The target is a bacterial sulfurtransferase, possibly a single domain of the full protein. Its binding site combines helical surface with neighbouring loops and the C-terminal tail.

Target sequence: MHTHPAVDKEGYLRELADWNEEVAEYLAQQENIKLNASHWEVINLLRNFYRRHQASPATRALINLVKRELGTKKGRSVYLMKLFRGSPAKTANKIAGLPKPDNCI

The starting design is a helical minibinder of 78 residues: SPEESQRTFDEALLAMTRVQEMLYRGEDISEIIRFIRSVRRMVKRALRTDPKHAEDYRTMLHYLNEYERALLKKRAAQ

Co-folded model of the target and the binder:
Amino acid sequence: MHTHPAVDKEGYLRELADWNEEVAEYLAQQENIKLNASHWEVINLLRNFYRRHQASPATRALINLVKRELGTKKGRSVYLMKLFRGSPAKTANKIAGLPKPDNCI
Amino acid sequence: SPEESQRTFDEALLAMTRVQEMLYRGEDISEIIRFIRSVRRMVKRALRTDPKHAEDYRTMLHYLNEYERALLKKRAAQ
């Protein structure tokens, strides 16, 4: 029997301190996503952003963060949809073990 | 031209971002559906006139269709 991380009913990690790479893989599996290097570079950007700003970036902020740090080709809505499906800001922050993004900005 | 192709693609990208923001904010379902339909028309035109980004336009169309189906189901359940 495997111990699963505690998540809320939307699938967000209840205790942010519980996050590690194995938890991230579990959370991604619940979204039917197999994490690869492209996912991880976005996940790492999100966690760094949270550490600096104490906030999970929503759609526009996520796109701008990725554009700034990984370049214009990756900082595109369609690129993020290919990685994280139809709700990239929600799904990427969830897998990164971060709170649900604020719907402002 | 490459400049026209880039402008067409950028317009579609911005429109998709707007759709995602409307969905996340929970804006009015009928307003979102109306906007999705206008974006779908734009992307279908872009697919014909800007084949350089055809795979990306098809990805956009896939999610636009998925969003509309989910919203129609949600509205019918209210």
């Amino acid at each position: 029997m495997h111990t699963h991380p505690a998540v809320d009913k939307e699938g967000y990690l209840r205790e942010l301190a519980d996050w590690n790479e194995e938890v991230a893989e579990y959370l991604a599996q619940q979204e039917n996503i197999k994490l690869n290097a492209s996912h991880w570079e976005v996940i790492n950007l999100l966690r760094n952003f949270y550490r600096r700003h104490q906030a999970s970036p929503a759609t526009r902020a996520l796109i701008n963060l990725v554009k700034r740090e990984l370049g214009t080709k990756k900082g595109r809505s369609v690129y993020l949809m290919k990685l994280f499906r139809g709700s990239p800001a929600k799904t990427a922050n969830k897998i990164a073990g971060l709170p649900k993004p604020d719907n402002c900005i | 031209s490459p400049e026209e192709s880039q402008r067409t693609f950028d317009e579609a990208l911005l429109a998709m971002t707007r759709v995602q923001e409307m969905l996340y904010r929970g804006e009015d379902i009928s307003e979102i559906i109306r906007f999705i339909r206008s974006v779908r028309r734009m992307v279908k035109r872009a697919l014909r006139t800007d084949p350089k980004h055809a795979e990306d336009y098809r990805t956009m169309l896939h999610y636009l269709n998925e969003y509309e189906r989910a919203l129609l189901k949600k509205r019918a359940a209210q």

The binder meets the site with its first and third helices. Helix 1 runs from target R76, S77 and V78, past I63 and R60, to the tail around N103, while helix 3 covers target V78, M81, K82 and the loop at R85 and G86. Every structure and binding outcome described here is computed, and none has been measured.

## Variant 1: Q20F

Introduced into the starting design, Q20F produces a large predicted loss in binding. Binder Q20 sits on helix 1 and rests against target M81. With phenylalanine there, the binder has no reliable placement on the target, so there are no new contacts to inspect. A rigid ring may be too bulky for a space that accepts the flexible glutamine.

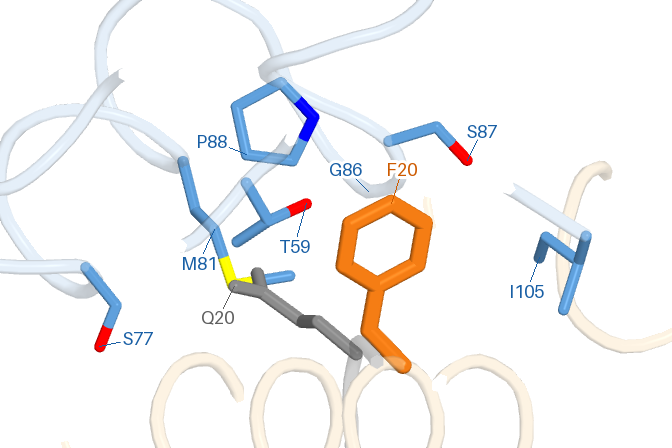
Q20F, with the old side chain in gray, the new one in orange, and target residues including T59, S77, M81 and P88 in blue. These views use one predicted model apiece and draw its polar contacts as dashes; the description keeps to bonds found in a majority of the models.

## Variant 2: Q20Y

Grafting Q20Y onto the starting design is predicted to loosen its grip severely. The glutamine that lay against target M81 again becomes an aromatic residue, and again no dependable complex emerges. Tyrosine's hydroxyl restores some polarity without rescuing the design, which suggests that the trouble is the size or shape of the ring.

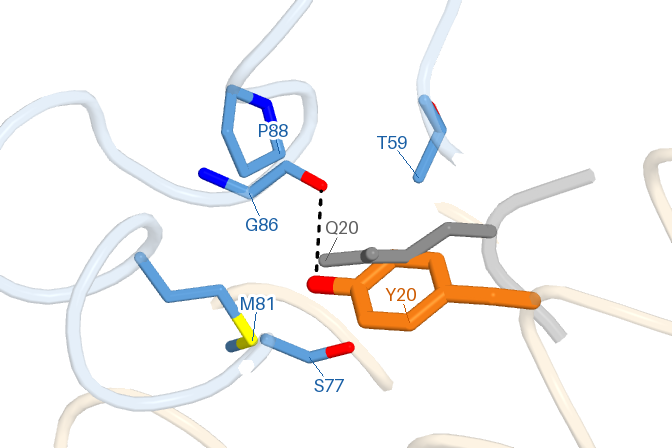
Q20Y among target T59, S77, M81, G86 and P88.

## Variant 3: Y63M

One would expect the Y63M variant to bind more weakly than the starting design. On helix 3, binder Y63 lies across target M81, R85 and G86. Methionine keeps M81 and picks up K82 but leaves the loop residues, and the binder settles in a different orientation. The loss may owe as much to that shift as to the missing ring.

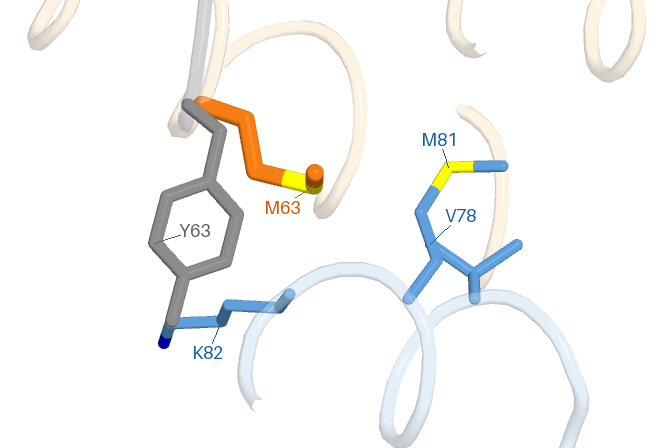
Y63M beside target V78, M81 and K82, with the earlier binder superimposed on the variant's pose.

## Variant 4: R25T

Against the starting design, the R25T variant roughly ties on predicted affinity. Arginine and threonine both touch target N103 from this helix 1 position. Elsewhere, binder Y24 gains a contact with target K100, and binder E21 loses one with target T59. The arginine's length and charge appear to add little, and the starting design is retained.

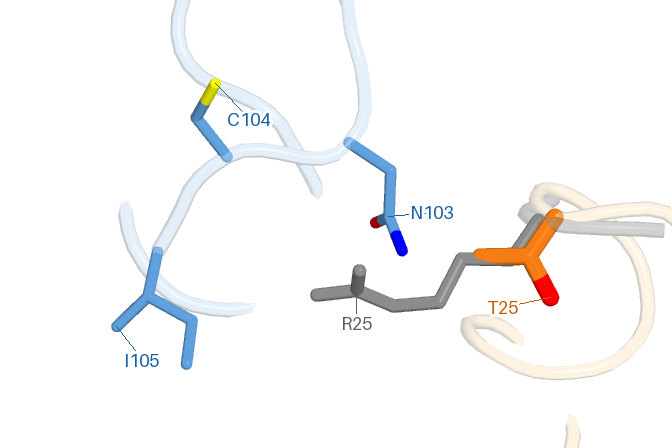
R25T next to target N103, C104 and I105.

## Variant 5: D56P

The binder with D56P is predicted to underperform the starting design by a wide margin. Binder D56, on helix 3, contacts target V78 and forms a salt bridge with K82, whereas the proline variant cannot be placed with confidence. Proline removes both the charge and a backbone hydrogen-bond donor, so a lost salt bridge and a distorted helix are each plausible causes.

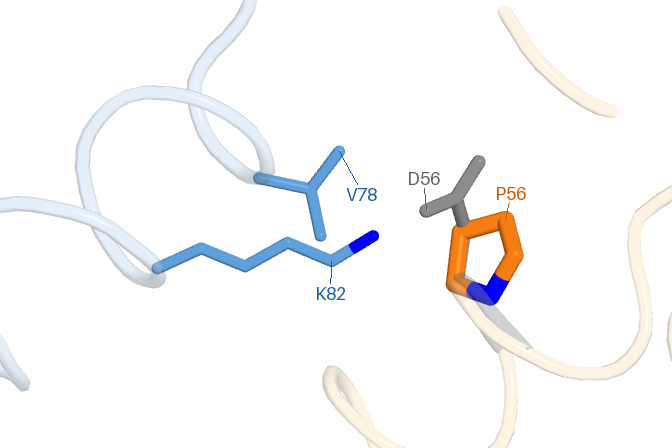
D56P near target V78 and K82, with the variant superimposed on the earlier design's pose.

## Variant 6: E55D

If you make E55D in the starting design, predicted binding goes up. Binder E55, on helix 3, has no consistent contact with the target, but aspartate forms a salt bridge with target K82. Since the charge is unchanged, the likely benefit is geometric: a shorter, less mobile side chain may present its carboxylate better to the lysine. This variant becomes the best design so far.

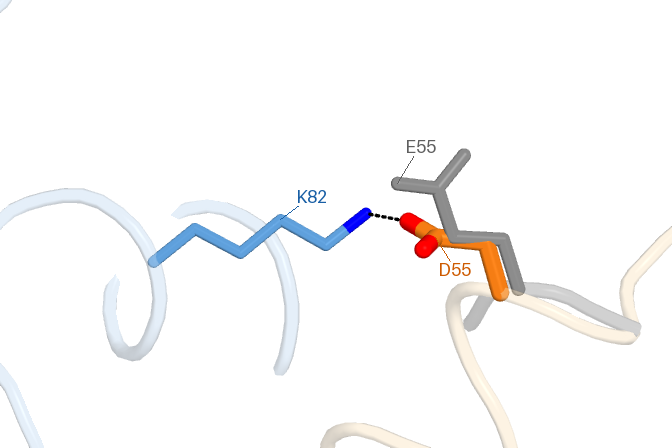
E55D and target K82.

## Variant 7: L13D

Introduced into the best design so far, L13D produces a large gain in computed binding. Binder L13, on helix 1, lies against target R76 and V78, with a backbone hydrogen bond to S77. Aspartate contacts R76 and S77 and hydrogen-bonds to the backbone of S77 and V78. In addition, binder F9 now reaches target V78, and binder T17 hydrogen-bonds to target S77.

Target S77 and V78 lie where a loop enters a helix. Backbone NH groups at such a spot often lack partners, so the carboxylate probably caps the helix in a way leucine cannot. L13D is carried forward with E55D.

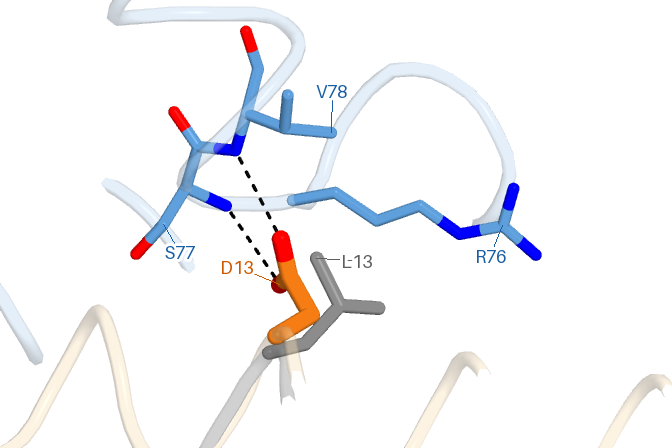
L13D alongside target R76, S77 and V78.

## Variant 8: D56Y

Grafting D56Y onto the best design so far loosens its modelled grip. Tyrosine keeps the contact with target V78 and leans on K82, but the aspartate's salt bridge to that lysine is gone. A new hydrogen bond from binder T59 to target K82 apparently does not compensate. Taken with D56P, this suggests that the negative charge matters here, and D56 stays.

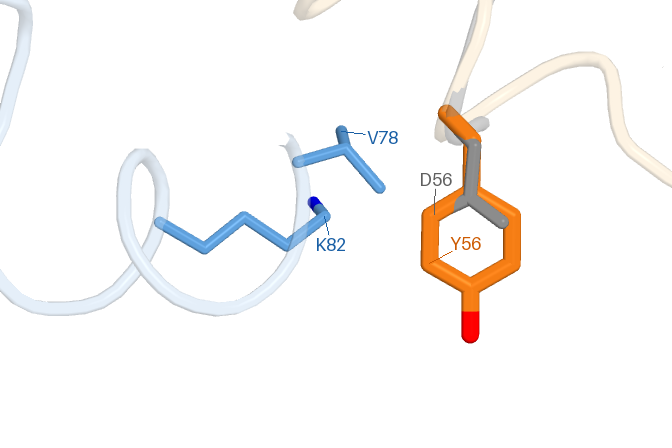
D56Y with target V78 and K82.

## Variant 9: Y24E

One would expect the Y24E variant to bind more tightly than the best design so far. Binder Y24, on helix 1, lies along target P101, D102 and N103 and hydrogen-bonds to the P101 backbone. Glutamate changes partners, hydrogen-bonding to the side chain and backbone of target T59 and nestling against T59 and C104. Its own backbone also bonds to that of target I105.

Binder E21 loses its contact with target T59, but the new polar network seems to outweigh what is given up. Y24E joins L13D + E55D in the best design so far.

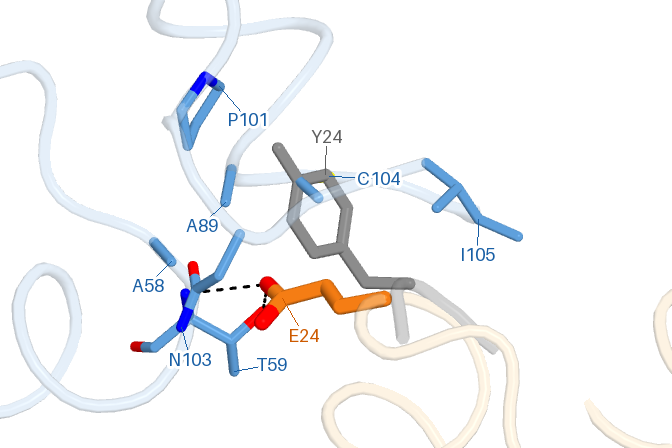
Y24E amid target residues including T59, P101, N103, C104 and I105.

## Variant 10: D13E

The binder with D13E approximately matches the best design so far in predicted binding. Glutamate reproduces the aspartate's contacts with target R76 and S77 and its hydrogen bonds to the backbone of S77 and V78. The carboxylate therefore looks like the important feature, with some latitude in side-chain length. D13 is kept.

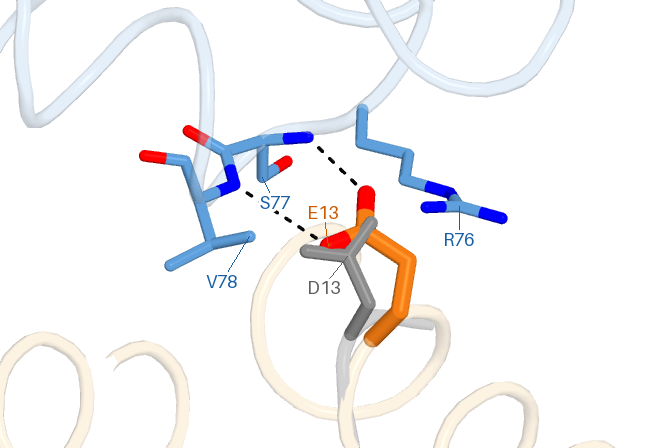
D13E beside target R76, S77 and V78.

## Variant 11: Y63G

If you make Y63G in the best design so far, computed binding stays about where it was. The tyrosine's contacts with target M81, R85 and G86 shrink to a glancing touch on M81, and the contacts do not explain why this costs so little. The result cautions against blaming the Y63M loss on ring removal alone, although that mutation was made in an earlier design. Y63 remains.

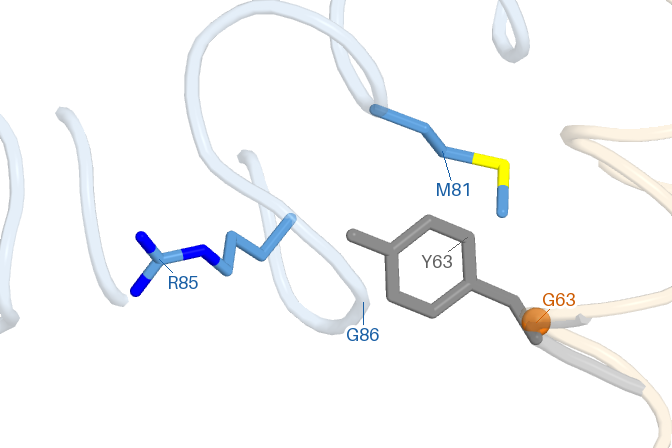
Y63G facing target M81, R85 and G86.

## Variant 12: E21Q

Introduced into the best design so far, E21Q produces essentially no net change in predicted binding. Binder E21, on helix 1, forms a salt bridge with target R60, which neutral glutamine only grazes. Binder Q20 gains a contact with target M81, while binder E24 loses its links to target C104 and I105. The salt bridge seems dispensable, though these shifts obscure its individual value. The mutation is not adopted.

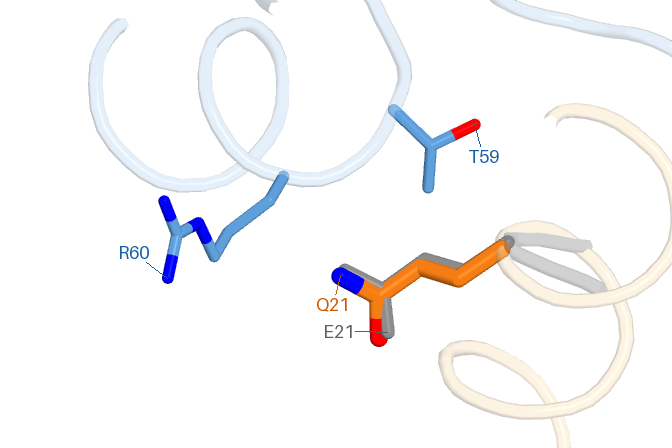
E21Q near target T59 and R60.

## Variant 13: M16N

Grafting M16N onto the best design so far leaves its modelled grip much the same. Both residues touch target M81 from helix 1, and asparagine adds a hydrogen bond to target S77. Binder D13 trades its packing against S77 for a further hydrogen bond to it, and binder Q20 and Y67 both reach M81. The added bonds may merely repay the cost of taking a polar group out of water. M16 stays.

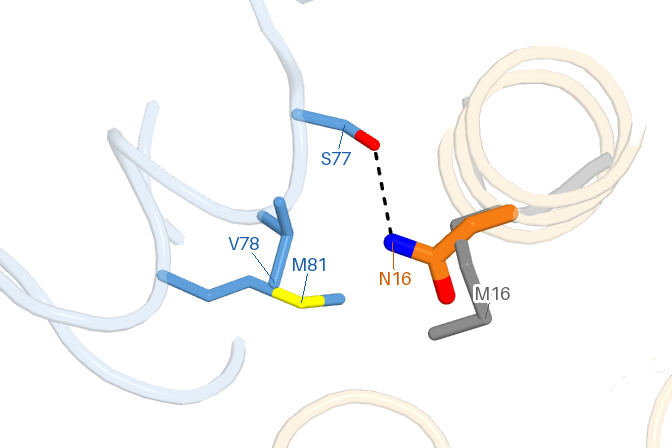
M16N with target S77, V78 and M81.

## Variant 14: T17V

One would expect the T17V variant to bind about as tightly as the best design so far. Binder T17, on helix 1, touches target I63 and hydrogen-bonds to S77. Valine has a similar shape with a methyl in place of the hydroxyl, so it keeps I63, loses the hydrogen bond and adds contact with target R60. These effects may cancel, and T17 is retained.

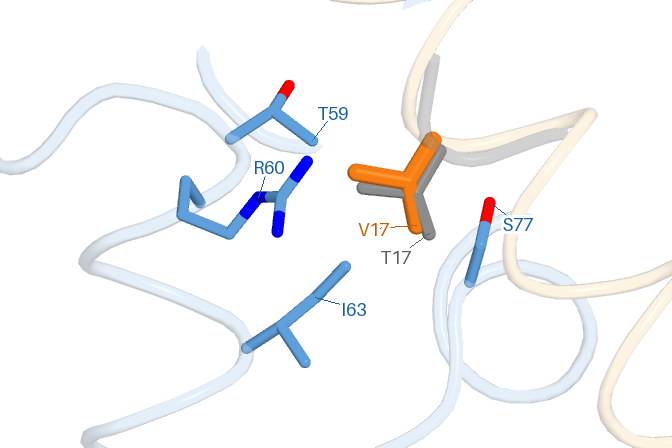
T17V among target T59, R60, I63 and S77.

## Variant 15: Q20G

Against the best design so far, the Q20G variant comes out about even on predicted affinity. In this background binder Q20 rests on target P88, whereas glycine only brushes target T59. Removing the side chain is thus tolerated, which supports the inference that the aromatic mutations suffered from crowding rather than from the loss of glutamine.

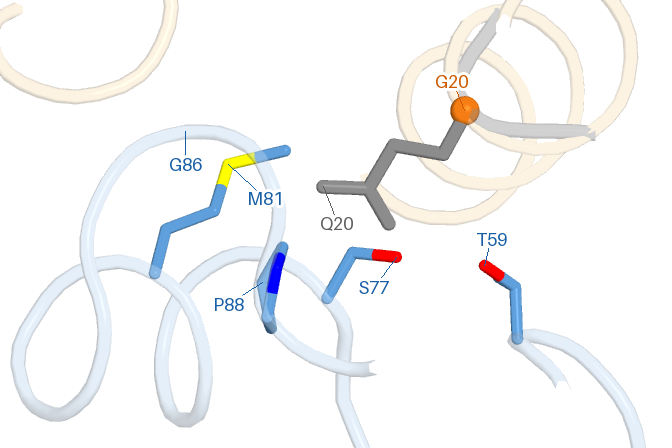
Q20G surrounded by target T59, S77, M81, G86 and P88.

## Variant 16: M42L

The binder with M42L is predicted to perform on a par with the best design so far. Position 42 lies on binder helix 2, and neither methionine nor leucine makes a lasting contact with the target. A conservative hydrophobic exchange away from the interface presumably leaves the binding face intact. It is not carried forward.

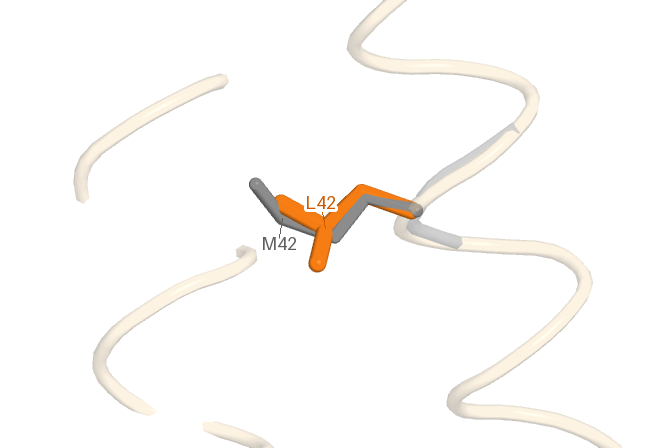
M42L, with no target residue near enough to be drawn.

## Variant 17: R25V

If you make R25V in the best design so far, predicted binding holds roughly steady. Binder R25 now makes only marginal contact with target N103, and valine just skims N103 and I105. As with R25T, a small branched residue serves about as well as arginine, suggesting a peripheral position. R25 is left in place.

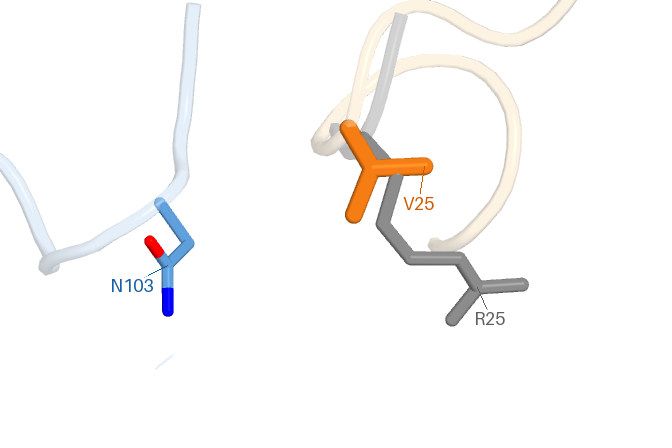
R25V next to target N103.

## The final design and what the target favors

The best design overall carries L13D + Y24E + E55D. It is predicted to bind far better than the starting design, and its interface is modelled with confidence.

Final sequence: SPEESQRTFDEADLAMTRVQEMLERGEDISEIIRFIRSVRRMVKRALRTDPKHADDYRTMLHYLNEYERALLKKRAAQ

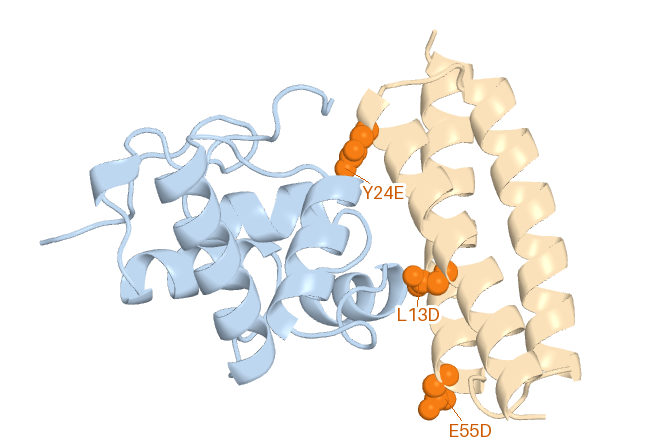
The whole final complex, with the target in pale blue, the binder in pale orange, and the side chains that differ from the start as orange spheres.

The predictions chiefly favor well-placed acidic side chains. At binder position 13, which gives the largest predicted gain, either aspartate or glutamate can engage the backbone of target S77 and V78. At position 24, glutamate is preferred to tyrosine and links target T59 with the C-terminal tail. On helix 3, aspartate at position 56 pairs with target K82. Aspartate is also favored at position 55, although its salt bridge to K82 is not among the final design's steady contacts.

Around these polar anchors, binder F9, T59 and M60 cover target V78, binder M16 and Y63 meet target M81, and binder Y67 hydrogen-bonds to the backbone of target G86. Binder positions 9, 59, 60 and 67 are untested, so their importance is uncertain. M16N, T17V, Q20G, E21Q, R25T, R25V, M42L and Y63G are each about neutral for predicted binding, but they have not been tried together.

The predictions argue against aromatic rings at binder position 20, where glutamine or glycine fits, and against proline or tyrosine in place of D56. Methionine at position 63, which comes with a shifted pose in the starting design, is also best avoided.